Designing a minibinder for a cyanophycin synthase-like protein

The target is the cyanophycin synthase-like N-terminal domain-containing protein of Berryella wangjianweii.

Target sequence: MQAGDPRQSRFQVRRIRIRADRLECTVCVPCPELRRTTPKIAQEALAMRPSLAHHACINERGRTFRAVLDDTATPHLFEHFVVDCQVRRAHDAHRTFVGTTCWICEREGLALVELSFADDLQALDAVREAAGLMNELLGRCCS

Starting binder: PALAPFDDEDADYEFTFRRDERGREYISVVVTDRGRAFEADASFDLEETLAVLPPFFPGARRRLERILRRIWRFLVE

Structure prediction before any mutation:
């Protein structure tokens, strides 16, 4: 029914495409104020998943996700939650997962998140868990 | 000419989460394989959904069933 819609309205997975070598997730952040992280959101995200700080991420401020975590697109944070959830599920502790994020239309809050995987079923589970984390996080920080 | 069954390793699957006019959630499924595309709406019944999709090799069909069960959880949880 409609019971989950208010919780997921802040971060929505609209489409999932499963390709041979990656997932392509179309996601939406309907509220403009929630399309960028803030230091408060970053602090809460690290409290939920401390390992995010150490994710490799080449960006304009450095080589780790921590360098941009307090001011980056929230779909980019979702990407890193998915990567973290995939690492936790991986059989091989040395398996790496990569992703990319770009806005399809920032004005509408629509983004494309691409993610590698070792096992597409586990990747789907990781995406679902990560979406839950995003909604929990955004609900806490901006309610 | 007759089309070969879909093979999970070569097929792309696209799932769009949608809502009907009564607010009920469902999934649109697009399967693309070697330039062929097939589109259907997924129902609450896995067998009804599989019946409207193109034929798959047996292993690919089992894999698609596992994928569909995961995708459906996005709507109910």

All structures and binding changes here are computer predictions, not measurements.

Might the variant with binder replacements E25L and F74A be expected to bind more poorly than the starting design? Yes, far poorer binding is expected, with no reliable bound structure. E25 only grazes the target, but F74, on the binder's second helix, rests against target I16, V127 and R128. Shrinking it to alanine probably leaves a gap, though E25L may contribute. Neither replacement is kept.

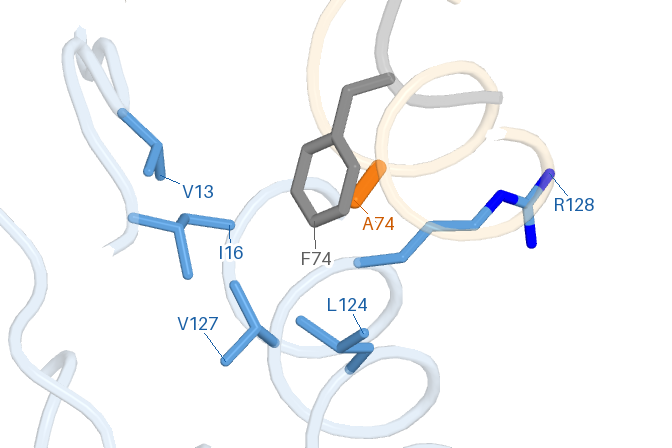
F74A near target I16, V127 and R128, with the old side chain gray, the new one orange and target residues blue. The close-ups each come from a single predicted structure, whose polar contacts are dashed; the text follows the consensus of the predictions, so the two can differ.

Are Y13K and E77R likely to make the binder stickier? Yes, likely stickier, and this becomes the best design so far. Position 13, on the binder's first strand, keeps its backbone hydrogen bond to target I18, which needs no particular side chain. The binder's last residue gives up a salt bridge with target R128 and lies against target A3 instead. These contacts do not readily explain the gain.

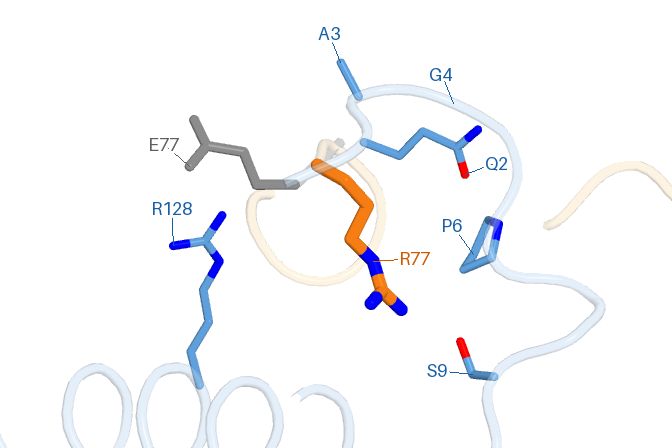
E77R with target A3, P6 and R128.

Are D12Y, R19Q, R22Q and R70K together favourable or unfavourable for binding? Neither; the prediction looks neutral, and they are not kept. Binder Y12 lies against target R17 and R19 where aspartate formed salt bridges, while binder E14 gains a bridge to R17, perhaps compensating. K70, still long and positive, preserves the arginine's bridge to target D125 and its contact with L121 and L124. Binder positions 19 and 22 have little or no contact.

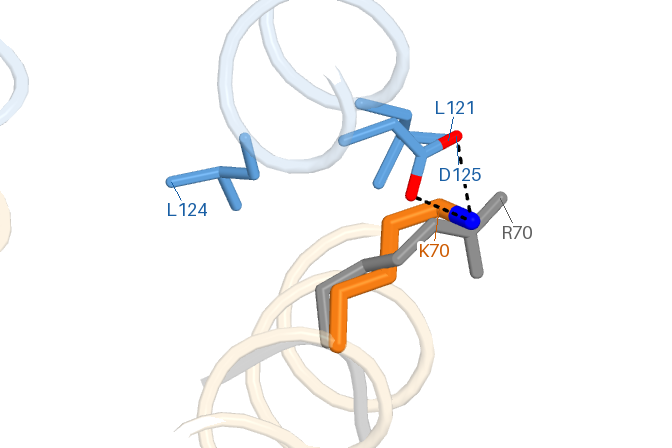
R70K with target L121, L124 and D125.

Does the P54A, I71V variant lose affinity? No, predicted affinity is preserved, and the best design so far stays. Binder loop position 54 is away from the target. On the helix, I71 sits against target I16 and L124, whereas the shorter valine only brushes L124. Some neighbouring contacts also go, but binder R70 gains a hydrogen bond to the backbone of target L121, which may offset them.

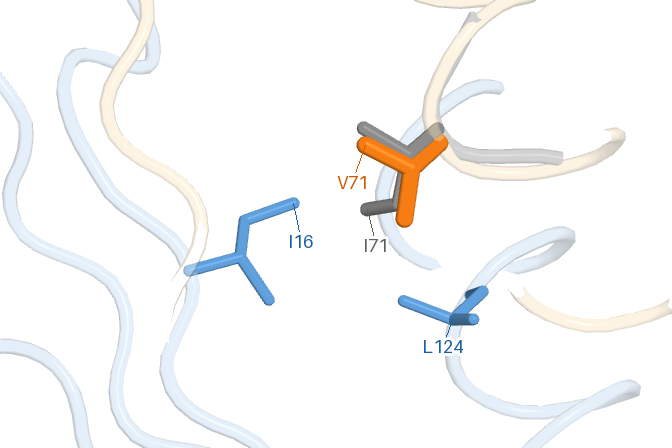
I71V with target I16 and L124.

Do E14Y, G23Y, R63N and F74E leave binding intact? No, they are predicted to impair it severely, leaving no dependable complex, and are dropped. Binder E14 loses its negative charge beside target R15 and R17, and R63 the positive charge that paired with target D119 and D120. F74E puts an acid where a ring met hydrophobic target I16 and V127. Any of these could hurt, as could replacing the flexible G23 in the binder's second strand.

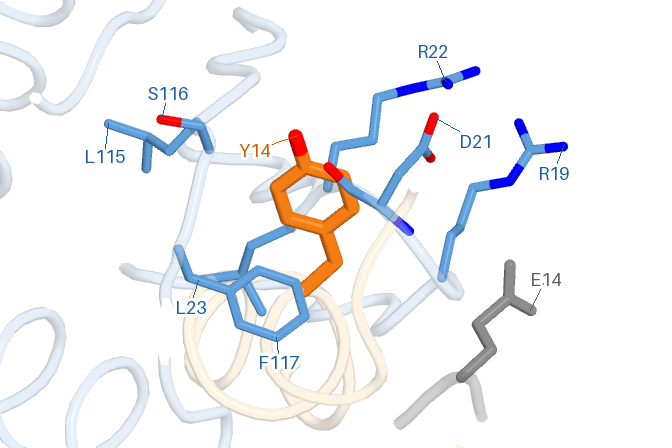
E14Y, with the variant laid onto the earlier design's pose, and target residues including R19, D21 and R22.

Can you tell me if E14D, R66K, R73F and F74R compromise binding? Yes, predicted binding is badly compromised, so none is kept. Binder D14 forms a salt bridge with target R15, and K66 still touches target L121. However, F73 loses the arginine's contacts with target D125 and R128, while R74 abandons target I16 and V127 and brings a positive charge close to R128. Lost hydrophobic contact and charge repulsion are plausible causes.

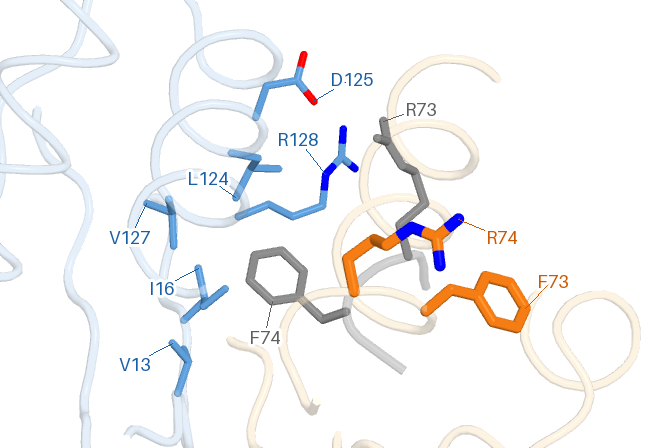
F74R and R73F with target I16, D125, V127 and R128.

Might the A11L, E14L, R19N, G23A variant be expected to bind more poorly? Yes, much poorer binding is expected, with no convincing placement on the target, and it is set aside. Binder A11 only skims target I18, and binder R19 and G23 make no lasting contact. E14L is a suspect, since leucine cannot complement the charges of target R15 and R17, but the others could disturb the binder's own fold.

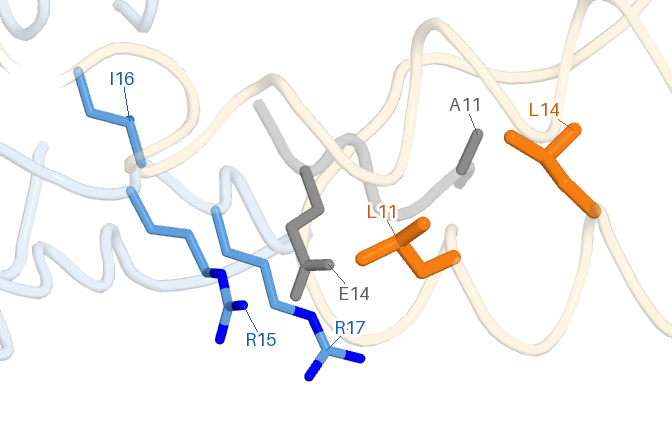
E14L and A11L, laid onto the earlier design's pose, with target R15, I16 and R17.

Are D12F and E25I likely to make the binder stickier? No, likely far less sticky, with no settled bound position, and both are dropped. Phenylalanine cannot form the salt bridges that binder D12 makes with target R17 and R19. Yet an earlier variant tolerated tyrosine here, so lost charge may not be the whole story. E25I, though away from the target, could also matter.

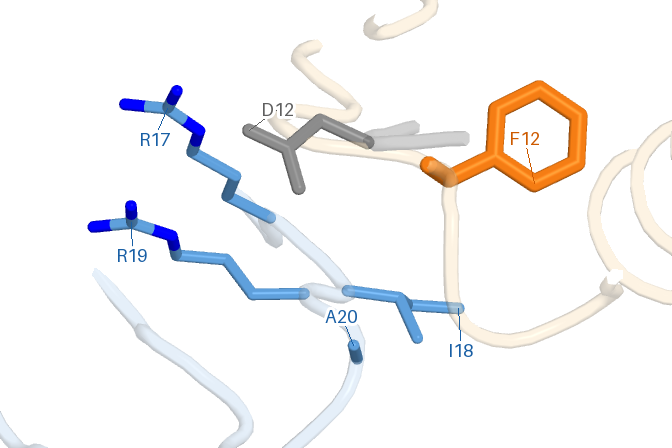
D12F, laid onto the earlier design's pose, with target R17, I18 and R19.

Are R63K and V76I favourable or unfavourable for binding? The prediction is strongly unfavourable, and neither is kept. Binder R63 bridges to target D119 and D120 and touches L121, but K63 holds none of these, and I76 loses the valine's faint contact with target R128. Binder R70 now pairs with D120, while binder F15 and F17 lose hydrophobic contacts. This suggests a wider rearrangement, surprising for such mild replacements.

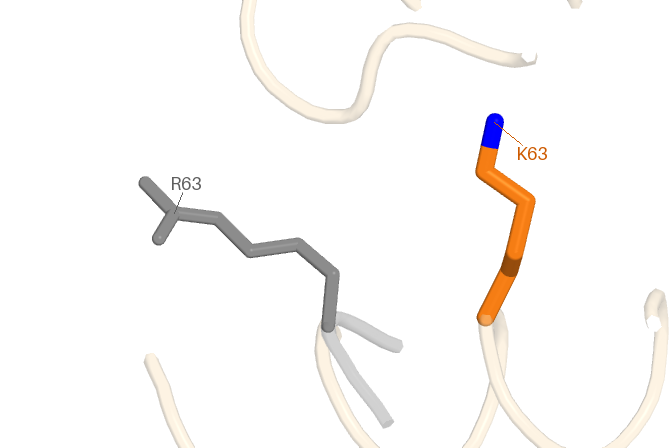
R63K, with the old binder laid onto the new pose and no target residue close enough to draw.

Does the R22A, I67L variant lose affinity? Yes, a loss is predicted, and the variant is set aside. Binder loop position 22 has no stable contact either way. I67 nestles among target I18, L121 and L124, while L67 here trades L124 for the charged D120. That may be a poorer fit in this variant, although R22A could act indirectly.

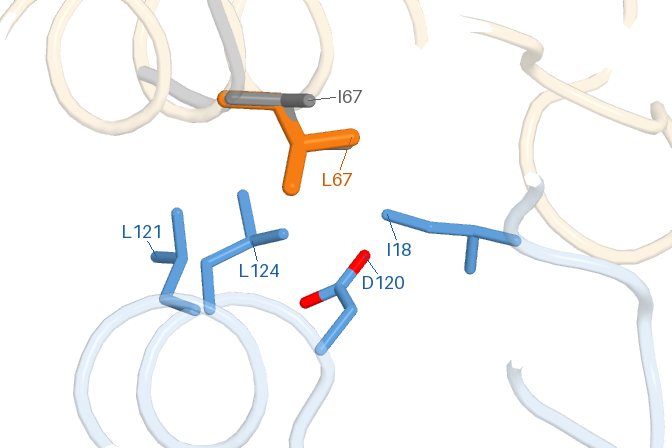
I67L with target I18, D120, L121 and L124.

Do R63K and R66F leave binding intact? Yes, predicted binding is essentially untouched, and the best design so far stands. This time binder K63 keeps the salt bridge to target D120, though not the contacts with D119 and L121. F66 leans on L121 as the arginine did, a reasonable match for a hydrophobic ring. Lysine at 63 can therefore be tolerated, perhaps when it still reaches D120.

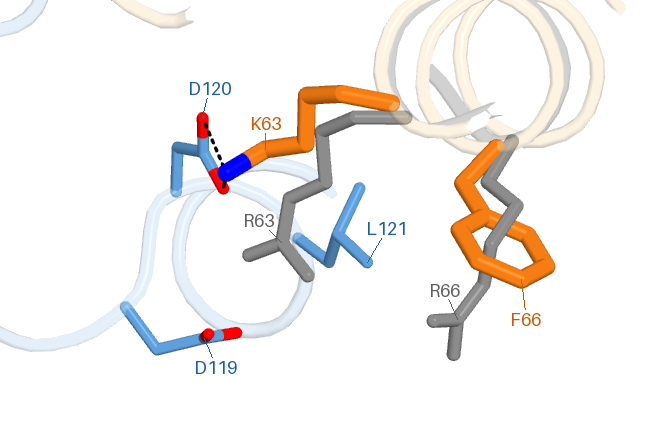
R63K and R66F with target D119, D120 and L121.

Can you tell me if A11F, T16D, R19D and I67Y compromise binding? Yes, a severe loss is predicted, with no trustworthy complex, and all are dropped. Binder T16 had a hydrogen bond to target R15, whereas binder A11 and R19 had little or no contact. Tyrosine at 67 may be too bulky for the space among target I18, L121 and L124, though its effect cannot be separated from the rest.

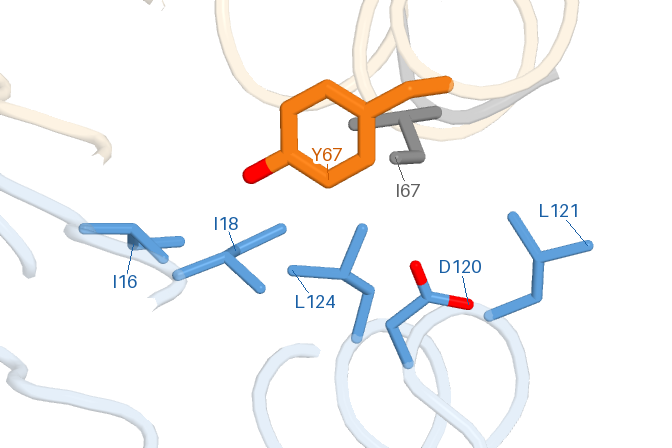
I67Y, laid onto the earlier design's pose, with target I18, L121 and L124.

Might the F15M, F74Y variant be expected to bind more poorly? Yes, poorer binding is expected, so it is not kept. Binder M15 retains the backbone hydrogen bond to target I16 and touches both I16 and I18. Y74 hydrogen bonds to the target backbone at L124 and R128 but loses V127, and binder R73 loses its bridge to target D125. The new hydroxyl may cost more in fit than its bonds return.

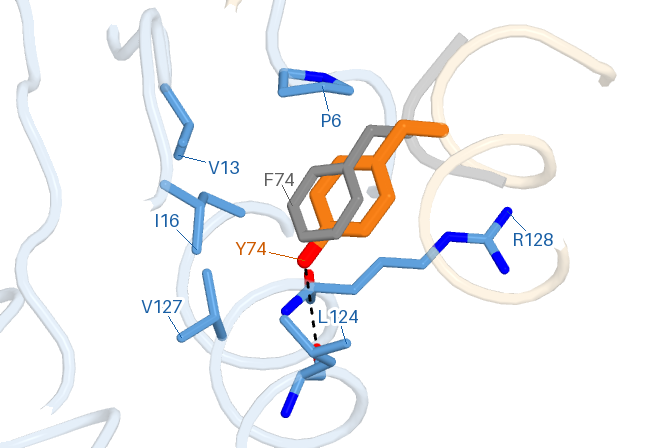
F74Y with target I16, L124, V127 and R128.

Are D12S, R22K, G23D and R73F likely to make the binder stickier? No, likely less sticky, and they are dropped. Binder S12 offers one hydrogen bond to target R17 in place of salt bridges to R17 and R19. F73 gives up the bridge to target D125 and hardly reaches R128. Binder positions 22 and 23 remain out of contact, so the lost charge pairs are a plausible cause.

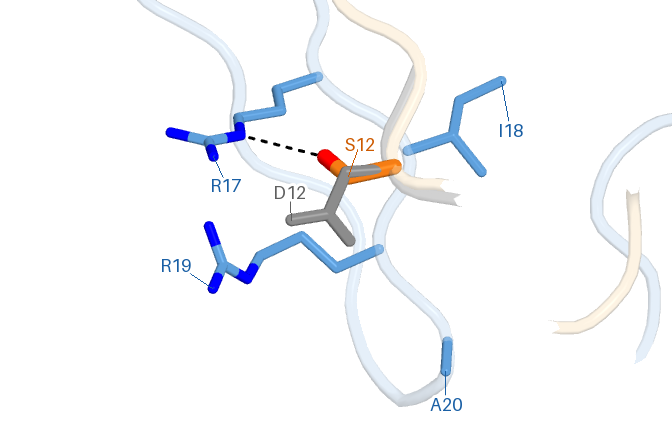
D12S with target R17 and R19.

Are D12L and R19W favourable or unfavourable for binding? The prediction is strongly unfavourable, with no credible bound arrangement, and neither is kept. Leucine at binder position 12 cannot pair with the charges of target R17 and R19. The binder's own R19 had no persistent target contact, but a bulky tryptophan there might disturb the strand.

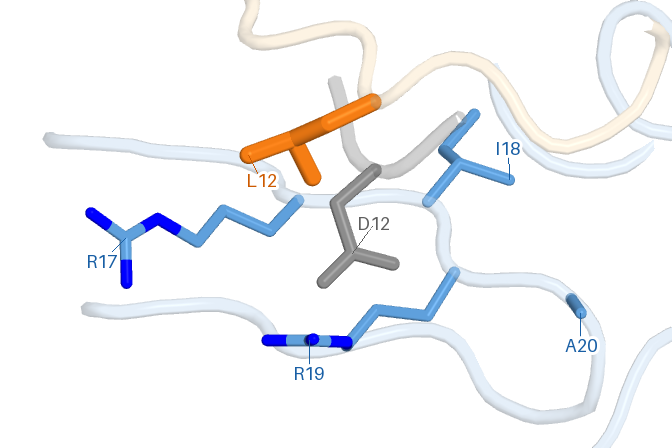
D12L with target R17, I18 and R19.

Does the D12E, I67L, F74I, R77Q variant lose affinity? No, it is predicted to gain affinity and becomes the best design so far. Binder E12 keeps both salt bridges to target R17 and R19, and L67 this time holds target I18, L121 and L124 together. I74 adds target V13 and L124 to the phenylalanine's I16, V127 and R128, while Q77 moves from target A3 to A131. Binder L75 also gains V13, though F15 and F17 lose some hydrophobic contacts. A snugger helix may explain the gain, but no single replacement can be credited.

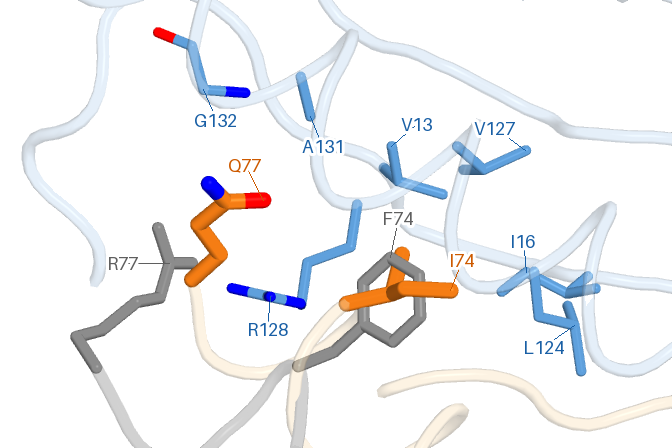
F74I and R77Q with target V13, I16, L124, V127, R128 and A131.

Do E12P, E14H, R73W and L75A leave binding intact? No, they are predicted to impair it greatly, leaving no reliable complex, and are dropped. The binder loses two acids facing target R15, R17 and R19, and proline can distort a strand. Tryptophan replaces an arginine lying against target R128, and alanine probably cannot fill the place of L75 against target V13, R14 and I16. Any of these could contribute.

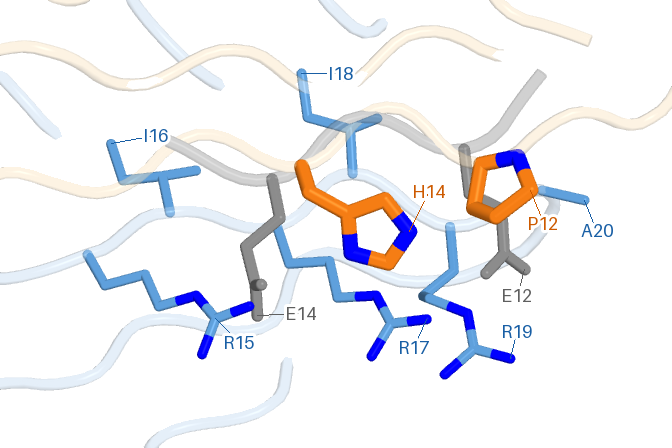
E14H and E12P with target R15, R17 and R19.

Can you tell me if F17D and R63K compromise binding? Yes, predicted binding falls sharply, the binder shifts on the target, and neither is kept. Binder D17 retains the backbone hydrogen bond to target R14 but loses the ring's contact with target P6 and R7. K63 loses target D120 and L121, and binder T16 its hydrogen bond to target R15. New salt bridges from binder K13 and E14 apparently do not compensate.

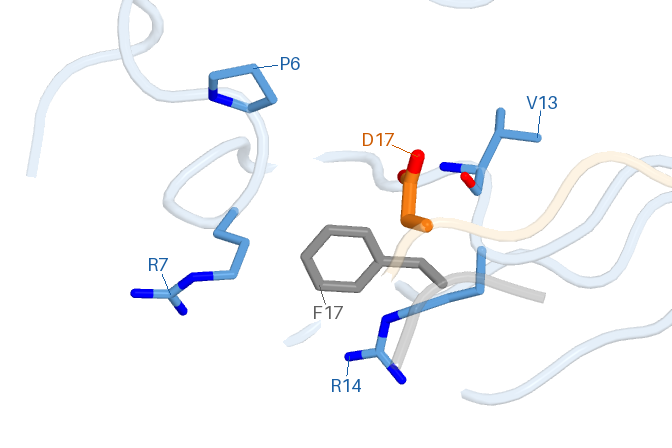
F17D with target P6, R7, V13 and R14.

The best design overall is the D12E, I67L, F74I, R77Q variant, which also carries Y13K. It is predicted to bind far better than the starting design, with a confidently modelled interface.

Final binder: PALAPFDDEDAEKEFTFRRDERGREYISVVVTDRGRAFEADASFDLEETLAVLPPFFPGARRRLERLLRRIWRILVQ

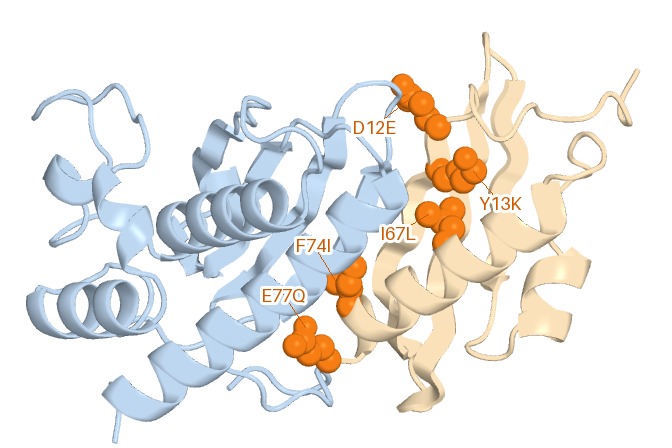
The final complex, with the target pale blue, the binder pale orange and side chains that differ from the start as orange spheres.

The predictions favour a binder that lays a strand along the target's strand and a helix against its hydrophobic patch. Binder positions 13, 15 and 17 supply backbone hydrogen bonds to target I18, I16 and R14. The favoured side chains are acids at 12 and 14 facing target R15, R17 and R19, threonine at 16 bonding to R15, and phenylalanine at 17 against P6 and R7.

On the helix, the predictions favour aliphatic side chains at binder positions 67, 71, 74 and 75, covering target V13, I16, I18, L121, L124 and V127. Positive residues at 63 and 70 pair with target D120 and D125, and arginine looks the safer choice at 63. They argue against tiny, charged or hydroxyl-bearing residues at 74, aromatic rings at 73, an acid at 17, and generally against removing the strand's negative charges. Every variant combines replacements, so these preferences remain inferences.